Scientist: The target is a DNA-binding protein from the Parcubacteria group, possibly just one domain of it. The binder is an antibody Fv.

Target sequence: MAEINNVAAVLATKTVKGGGRTYFFDLRESKKGNKYVQVTESRRGQDGQNIRNTLFLFPDHAQEFQSALNEIIEQV

Starting design: VH: EVQLVESGGGLVQPGGSLRLSCAASGFTIDDDFMHWVRQAPGKGLEWVASIFAFEGRIYYADSVKGRFTISADTSKNTAYLQMNSLRAEDTAVYYCARTDYESGFIPMAYWGQGTLVTVSS VL: DIQMTQSPSSLSASVGDRVTITCRASQSIGNSLAWYQQKPGKAPKLLIYSASTLQSGVPSRFSGSRSGTDFTLTISSLQPEDFATYYCQQNFLVPLTFGQGTKVEIK

Modelled complex:
């Protein structure tokens, strides 16, 4: 049976899946009430293990990150 | 072919417990979200809980937090909903459903037939 | 939480009629909206996802559209098998939420 770790600060999540990878976009809240976005890339390794990479988008730079990503995606 | 089959519904008294099962075939249960959605007699659809077992992600509706537990057993390819402290308002047909994000972000693409839970004294 | 307000709650129509059902989200959800059909005693069936993408096997008389936070399901020419209850559902954020449903009845 899979057990969940309690992540009390996760307010919302959006999931994108493709190409053997799952991306989670989590809206989180710090203890001081500041909201931020955590992006997790998850994939299944050779032995079935979960391989994760994580980055954080804080309010100061989240919009600039979004704009940069959108511009680069236009070349895809 | 994807199939979902619920079982475990029945009549139970308030305060009682019941465990629902959702046996899956045609996919590996831990690779995407599994959901429980309920429908009270003559009423609309209400989301209850979701699990993405490989990722260890579990979410509950406020109306069931602390009373219901969603889980999955990958070796049996089965999802579960353990329902404790049942109330009359939990009376409903309970459906399990599966997301198919591989095919294009398809929420609740597959549904089981439902199992009836009646909470009555 | 995101509230989904669906209208009308019921309607009567004849075979061949054009039927329109609307759903409004209480905040922006982008295109993260699905439409389901449910017949009495049966599980819901997915018709449309991502606001306007038709699920495989669903007849082309069904279509979905979005304007801001307003979403529309259209049946261009109602058939006897389309008499059912229709639900919208947002899948943008947890908790996932459904509209109250629209019952489409034969006139």
């Amino acid at each position: 049976m899979a057990e969940i770790n309690n992540v009390a600060a996760v307010l919302a999540t959006k999931t994108v899946k493709g190409g053997g990878r799952t991306y989670f976009f989590d809206l989180r809240e710090s203890k001081k009430g500041n909201k931020y976005v955590q992006v997790t890339e998850s994939r299944r390794g050779q032995d079935g293990q979960n391989i994760r990479n994580t980055l954080f988008l804080f309010p100061d730079h989240a919009q600039e990150f979004q704009s940069a990503l959108n511009e680069i995606i236009e070349q895809v | 072919e994807v199939q979902l089959v619920e079982s475990g519904g029945g009549l139970v008294q308030p305060g009682g417990s019941l465990r629902l099962s959702c046996a899956a075939s045609g996919f590996t249960i831990d690779d995407d979200f599994m959901h429980w959605v309920r429908q009270a007699p003559g009423k609309g659809l209400e989301w209850v809980a979701s699990i993405f077992a490989f990722e260890g992600r579990i979410y509950y509706a406020d109306s069931v937090k602390g009373r219901f537990t969603i889980s999955a057993d990958t070796s049996k390819n089965t999802a579960y909903l353990q329902m404790n402290s049942l109330r009359a308002e939990d009376t409903a047909v309970y459906y399990c459903a599966r997301t198919d994000y591989e095919s294009g972000f398809i929420p609740m693409a597959y549904w089981g037939q439902g199992t009836l839970v009646t909470v009555s004294s | 939480d995101i509230q989904m307000t669906q209208s009308p709650s019921s309607l009567s129509a004849s075979v061949g009629d054009r039927v329109t059902i609307t759903c409004r989200a209480s905040q922006s959800i982008g295109n993260s909206l699905a439409w389901y059909q449910q017949k009495p005693g049966k599980a819901p069936k997915l018709l449309i996802y991502s606001a306007s993408t038709l699920q495989s096997g669903v007849p082309s008389r069904f279509s979905g559209s979005r304007s801001g936070t307003d979403f529309t399901l259209t049946i261009s020419s109602l058939q006897p098998e389309d008499f059912a209850t229709y639900y919208c559902q947002q899948n943008f954020l947890v908790p996932l939420t459904f509209g109250q449903g629209t019952k489409v009845e034969i006139k």

Where is the site?

Colleague: On the target's strands, where F24 lies among threonines and charged residues such as K14, K17, D26, R44 and R52. Binder residues carry VH or VL, numbered sequentially along each chain; unlabelled residues are the target's. All structures are computed, and each effect rests on a model's assessment of the interface, not on measurement. Each step is compared with the baseline, the best design so far.

Scientist: VH F105, in CDR-H3, rests against V16. With VH F105→E, does the binder hold on any differently?

Colleague: Not really; the prediction is about the same, so the baseline stays. The glutamate forms a salt bridge with K14 and the pose shifts. The new charge pair may merely offset the lost packing.

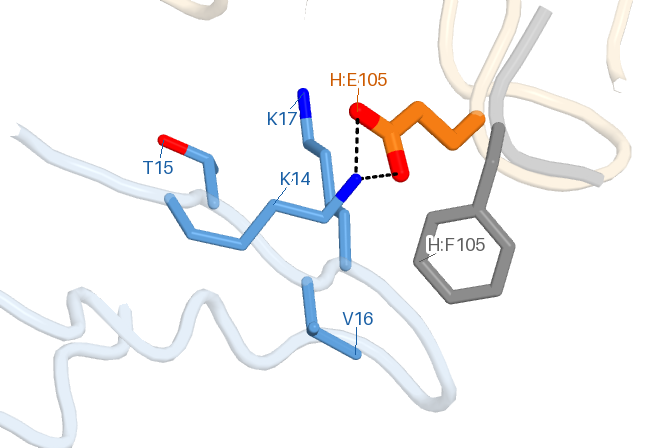
VH F105→E near K14, T15, V16 and K17, with the old side chain gray, the new one orange and target residues blue. Throughout, dashed lines are the polar contacts of just the one model drawn; only those that persist from model to model count as bonds in the text.

Scientist: I'm tempted to drop VH F33→W + VL N91→E from the panel. VH F33 in CDR-H1 packs against T15, and VL N91 in CDR-L3 grazes K14. Would I miss a better binder?

Colleague: Yes, it's predicted to bind better and becomes the baseline. Tryptophan keeps the packing, hydrogen-bonds to T15 and reaches F24, while the glutamate still only grazes K14. The larger ring with its NH donor is a plausible cause, though the substitutions aren't separated.

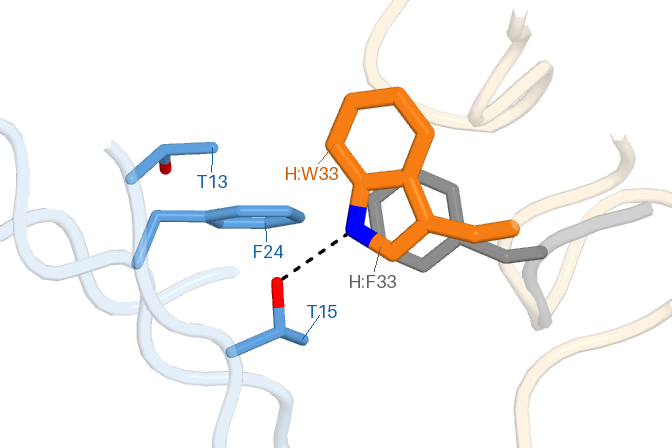
VH F33→W beside T13, T15 and F24.

Scientist: VH R57, in CDR-H2, lies against F24 and pairs with D26. VH G104 brushes T15, and VL F92 brushes A12 and T13. Does VH R57→W + VH G104→N + VL F92→Y push affinity up or down?

Colleague: Far down, in the prediction, with no reliable pose to inspect. Tryptophan can't replace the salt bridge to D26, but any of the three could be responsible.

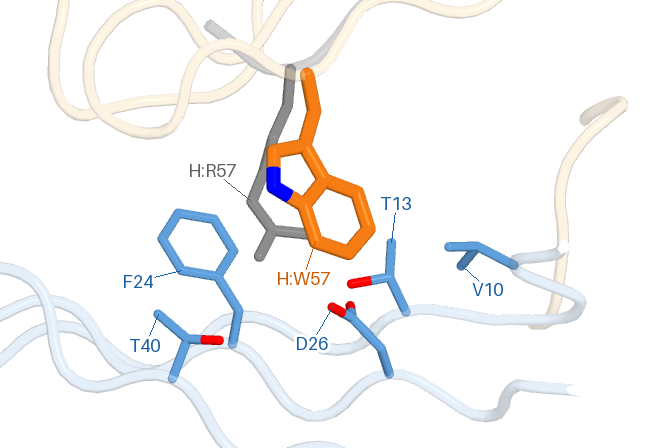
VH R57→W laid onto the earlier pose, near F24, D26 and T40.

Scientist: VH W33 contacts T15 and F24, VH F52 in CDR-H2 covers T22 and F24, and VH R57 contacts F24 and D26. Does VH W33→I + VH F52→T + VH R57→W change the hold?

Colleague: Yes, the predicted hold is far weaker, and the model can't place the binder confidently. Changing three neighbours of F24 together probably disrupts the packing around it.

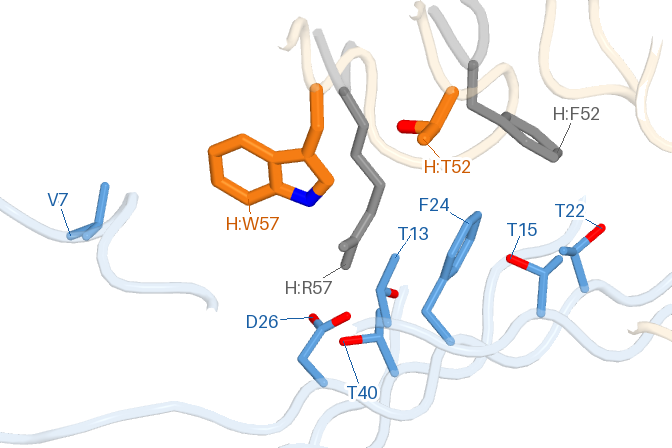
VH R57→W and VH F52→T laid onto the earlier pose, near T22, F24 and D26.

Scientist: VL L93, in CDR-L3, sits against A12. Would skipping VL L93→Y mean missing a better binder?

Colleague: Yes, predicted binding is far better, and this is the new baseline. Tyrosine still sits against A12, but VL F92 now packs against K14, and backbone hydrogen bonds join VL F92 to T13 and VL V94 to L11. The ring may settle the loop where it can pair with the target's strand.

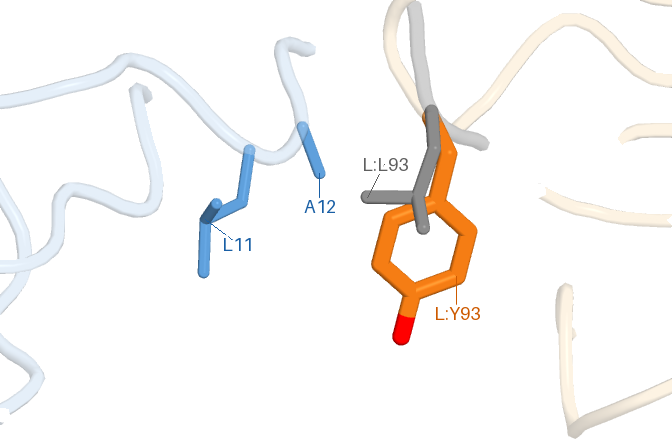
VL L93→Y beside L11 and A12.

Scientist: VH R57 now hydrogen-bonds to T40 as well as contacting F24 and D26. Which way does VH R57→D move affinity?

Colleague: Sharply down, the model says, and no dependable pose emerges. This substitution stands alone, so the position matters. Aspartate is probably too short to cover F24, and would put negative charge near D26.

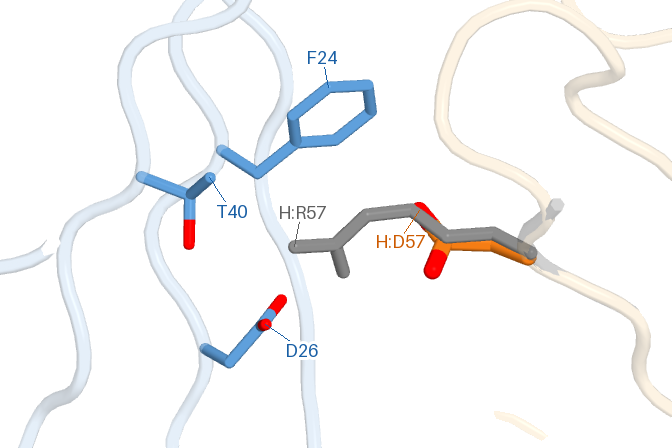
VH R57→D laid onto the earlier pose, near F24, D26 and T40.

Scientist: VH R57 has those same partners, VH Y101 lies over T15 and K17, and VL Y93 over A12. Does VH R57→I + VH Y101→R + VL Y93→N alter the grip?

Colleague: Yes, it's expected to be far weaker, with the pose uncertain. The variant gives up a salt bridge and two rings, and may bring positive charge near K17. I can't divide the blame.

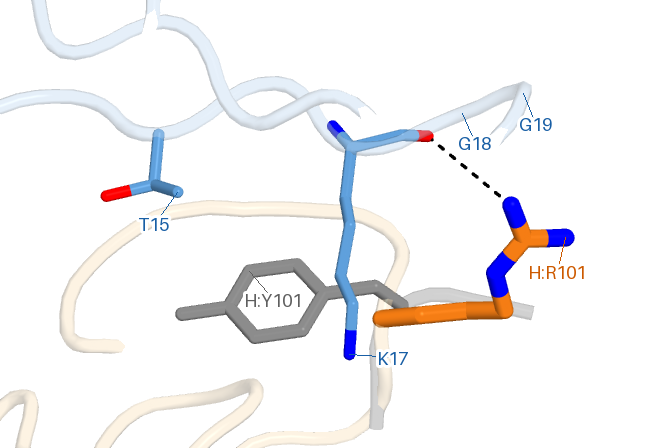
VH Y101→R near T15, K17, G18 and G19.

Scientist: Could I leave out VH F105→E + VL S32→W + VL P95→K without missing anything? VH F105 now skims K14 and T15, VL S32 in CDR-L1 hydrogen-bonds to K14, and VL P95 has no steady partner.

Colleague: Keep it; predicted binding improves, and it becomes the baseline. The glutamate pairs with K14 and hydrogen-bonds to the T15 backbone, the tryptophan packs against K14, and the lysine finds no lasting contact. The bonds from VH R57 to T40 and VL F92 to T13 go. An acid and a ring should suit lysine's charged tip and hydrocarbon stem, but glutamate alone made little difference earlier, so no single substitution gets the credit.

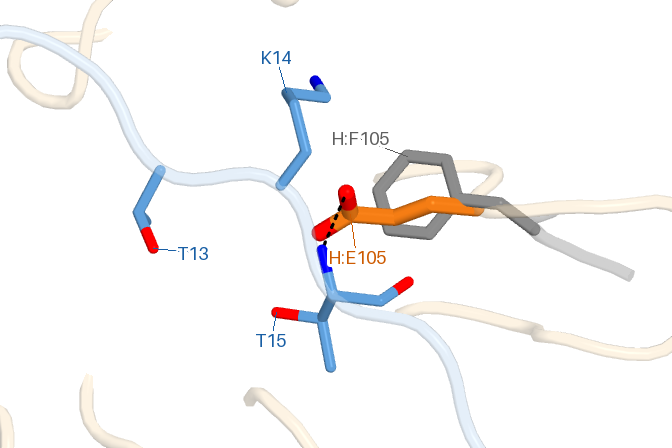
VH F105→E beside T13, K14 and T15.

Scientist: What's your view of VH W33→I + VH E55→N + VL Y93→L, up or down? VH W33 contacts T13, T15 and F24. VH E55 in CDR-H2 touches F24, hydrogen-bonds to S42 and N50, and pairs with R52. VL Y93 now rests against L11.

Colleague: Predicted affinity is far down, without a trustworthy pose. Losing two rings and a charge pair could explain it, though their shares are unknown.

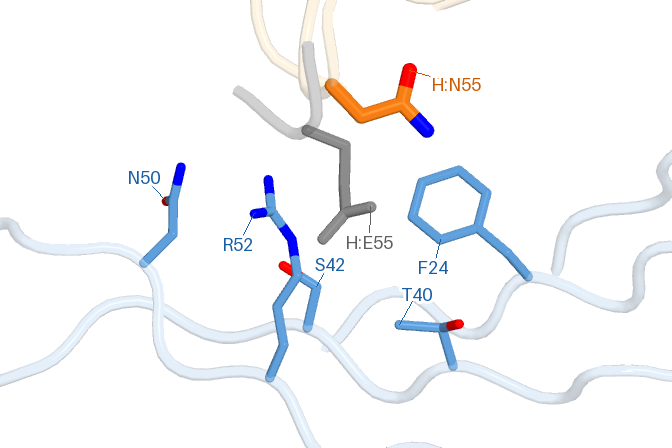
VH E55→N near F24, S42, N50 and R52.

Scientist: VH D32 forms a salt bridge with K17, VL F92 touches A12 and L27, and VL Y93 touches L11. Does VH D32→Y + VL F92→L + VL Y93→F hold on differently?

Colleague: Yes, better in the model, so all three enter the baseline. Tyrosine packs against K17 and phenylalanine against A12. Leucine contacts A12 and K14, with the backbone bond to T13 restored. The smaller side chain may let the loop fit the strand more closely. Whichever drives the gain, this design appears to need neither that salt bridge nor the hydroxyl at VL 93.

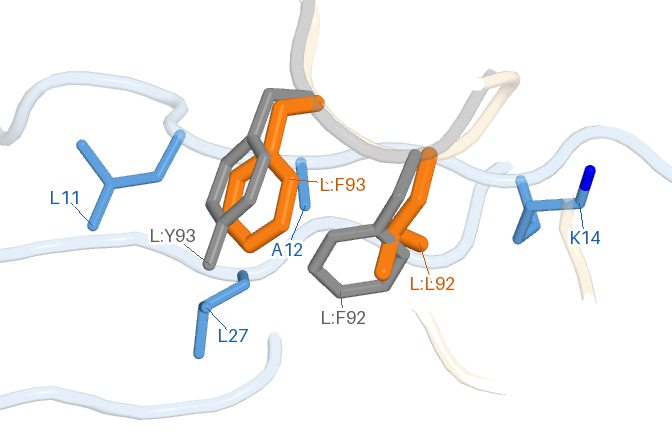
VL F92→L and VL Y93→F near L11, A12, K14 and L27.

Scientist: Would dropping VH F52→I + VH R57→I + VL E91→R cost me a better binder? VH F52 covers T22 and F24, VH R57 contacts F24 and D26, and VL E91 lightly touches T13 and K14.

Colleague: No, predicted binding declines steeply. Both isoleucines still reach F24, but their predecessors' contacts with T22 and D26 vanish, and the arginine puts like charge near K14. Each could contribute.

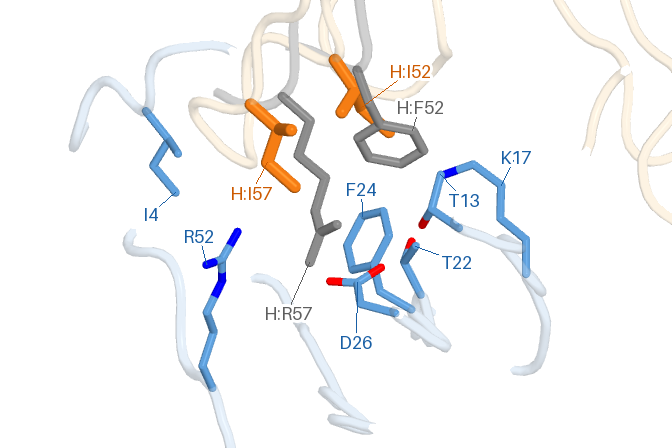
VH R57→I and VH F52→I near T22, F24 and D26.

Scientist: Is affinity up or down with VH R57→N + VH I106→P? The arginine still engages F24 and D26, while the isoleucine has no regular partner.

Colleague: Far down, as computed. Asparagine hardly reaches F24 and loses D26, consistent with a need for length and positive charge. Proline makes no steady contact either, but might distort CDR-H3.

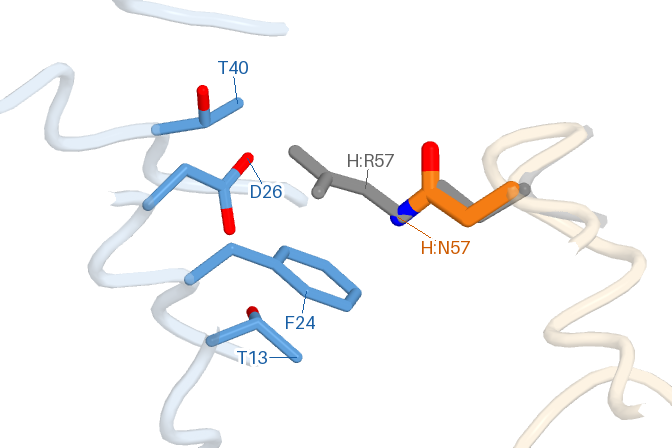
VH R57→N near T13, F24, D26 and T40.

Scientist: VH E55 packs against F24 and S42, hydrogen-bonds to S42 and N50, and pairs with R52. Does VH E55→Q change the hold?

Colleague: Yes, the predicted hold weakens. Glutamine keeps the packing and hydrogen bonds, but the salt bridge to R52 becomes a hydrogen bond, and VH F54 loses its backbone bond to N50. With the shape so similar, charge is probably what counts.

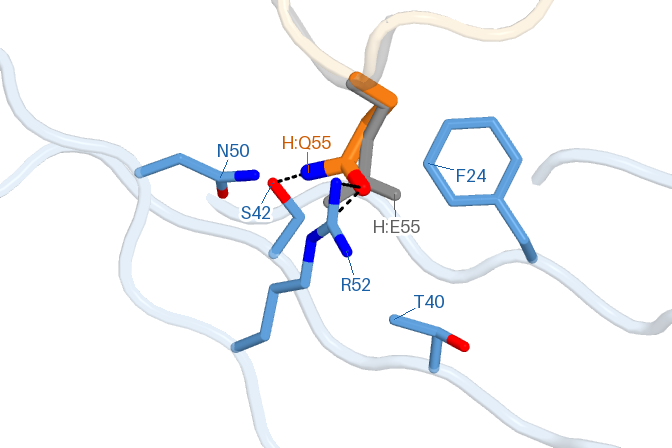
VH E55→Q beside F24, S42, N50 and R52.

Scientist: VH D31 has a backbone hydrogen bond to K17 and a salt bridge with R44. If I omit VH D31→E, do I miss an improvement?

Colleague: No, it's predicted to bind about the same, so the aspartate stays. Glutamate keeps both contacts and adds a salt bridge with K17. Either acid seems to serve, and the contacts don't explain why the extra pair brings nothing.

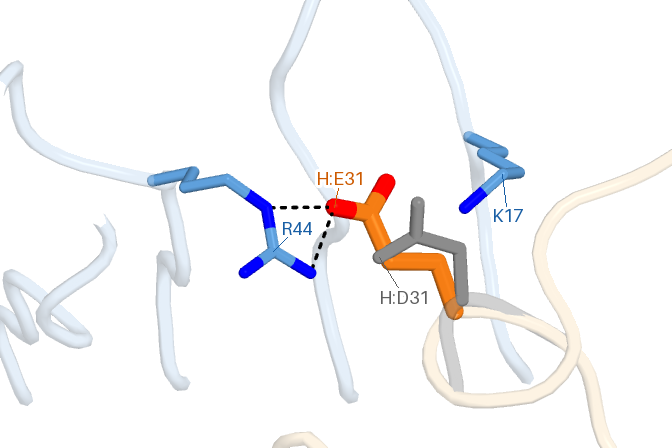
VH D31→E beside K17 and R44.

Scientist: VH W33 engages T15 and F24; VH E55 engages F24, S42, N50 and R52; VL L92 engages A12, T13 and K14. Where does VH W33→I + VH E55→D + VL L92→F take affinity?

Colleague: Far down, by the prediction. Isoleucine has no steady contact, and phenylalanine touches A12 and L27 without the T13 bond. Aspartate keeps F24 and R52 but loses the bonds to S42 and N50. Reach may matter alongside charge, though the other substitutions cloud that.

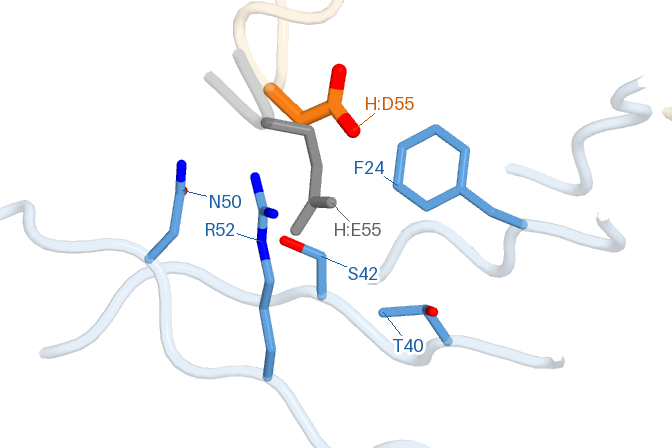
VH E55→D near F24, S42, N50 and R52.

Scientist: VH F52 covers T22 and F24, and VH E105 pairs with K14 and hydrogen-bonds to T15. Does VH F52→I + VH E105→M grip differently?

Colleague: Yes, the modelled grip is much weaker. Isoleucine makes no lasting contact, methionine just grazes T13, and VH W33 loses T15 and F24. Removing two anchors together apparently unsettles their neighbours.

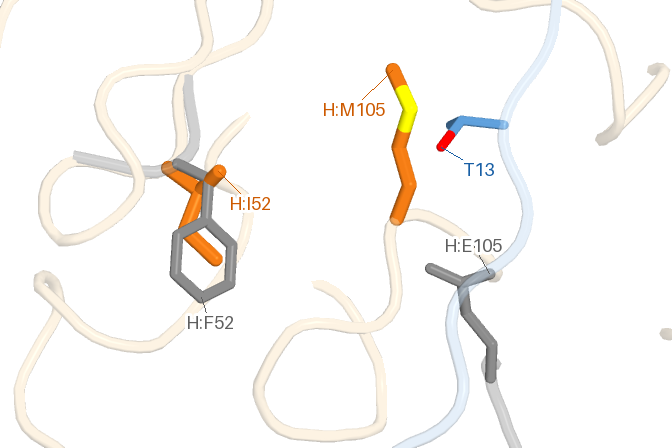
VH E105→M and VH F52→I with T13, the old binder laid onto the new pose.

Scientist: Suppose I cut VH F52→D, which replaces that same ring over T22 and F24. Do I lose a better binder?

Colleague: No, predicted binding falls a long way. Aspartate still touches F24 and gains a salt bridge with K17, but T22 is lost, as is the pairing of VH D31 with R44. A charge pair seems a poor replacement for a broad hydrophobic ring here.

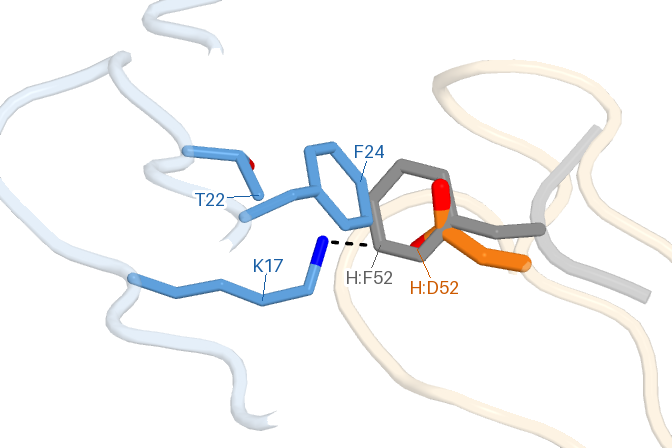
VH F52→D near K17, T22 and F24.

Scientist: VH D31 contacts K17 and R44, and VH W33 contacts T15 and F24. Does VH D31→R + VH W33→D raise or lower affinity?

Colleague: It's predicted to lower it greatly, and the pose is unresolved. Arginine would face two positive residues, and aspartate would remove a ring from beside F24. Either might be enough.

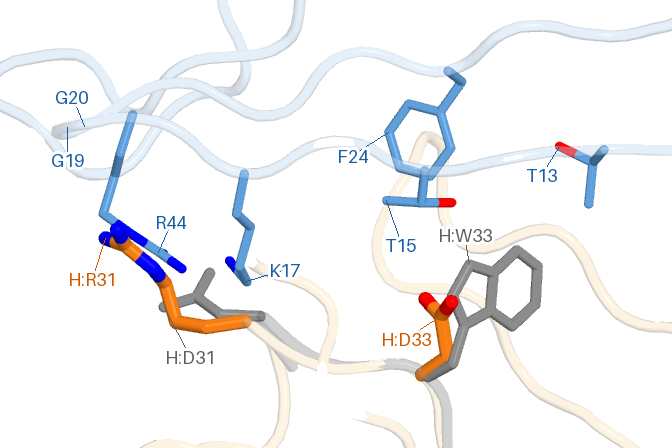
VH D31→R and VH W33→D laid onto the earlier pose, near T15, K17, F24 and R44.

Scientist: Which design comes out best?

Colleague: The one carrying VH D32→Y + VH F33→W + VH F105→E + VL S32→W + VL N91→E + VL F92→L + VL L93→F + VL P95→K. It's predicted to bind far better than the start, with a confidently modelled interface.

Final design: VH: EVQLVESGGGLVQPGGSLRLSCAASGFTIDDYWMHWVRQAPGKGLEWVASIFAFEGRIYYADSVKGRFTISADTSKNTAYLQMNSLRAEDTAVYYCARTDYESGEIPMAYWGQGTLVTVSS VL: DIQMTQSPSSLSASVGDRVTITCRASQSIGNWLAWYQQKPGKAPKLLIYSASTLQSGVPSRFSGSRSGTDFTLTISSLQPEDFATYYCQQELFVKLTFGQGTKVEIK

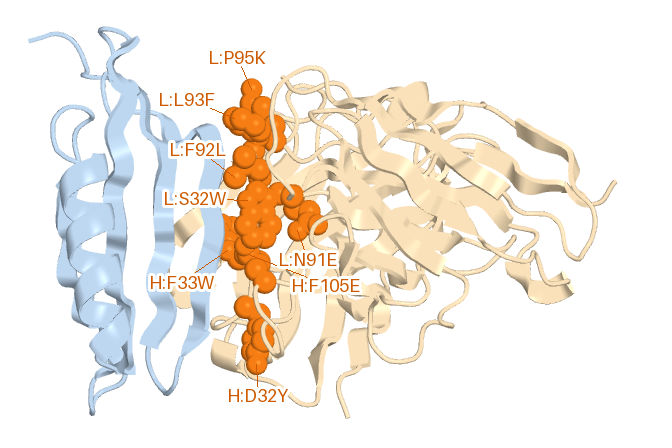
The final complex, with the target pale blue, the binder pale orange and side chains differing from the start as orange spheres.

Scientist: So what does this target want?

Colleague: The predictions favor surrounding F24 with phenylalanine at VH 52, tryptophan at VH 33, and arginine at VH 57, which also pairs with D26. They favor glutamate at VH 55 for S42, N50 and R52, and an aromatic ring at VL 93, where CDR-L3 pairs with the backbone of L11 and T13. Either acid at VH 31 suits R44; VH D30 and VH F54 contact it too, but are never varied.

Glutamate at VH 105 and tryptophan at VL 32 around K14, tyrosine at VH 32 against K17, and leucine at VL 92 are favored only in combinations, as is the tryptophan at VH 33.

The predictions argue against replacing VH R57, shrinking the rings around F24 or neutralizing VH E55, and more tentatively against positive charge facing K14, K17 or R44. An added salt bridge alone is no promise of better predicted binding.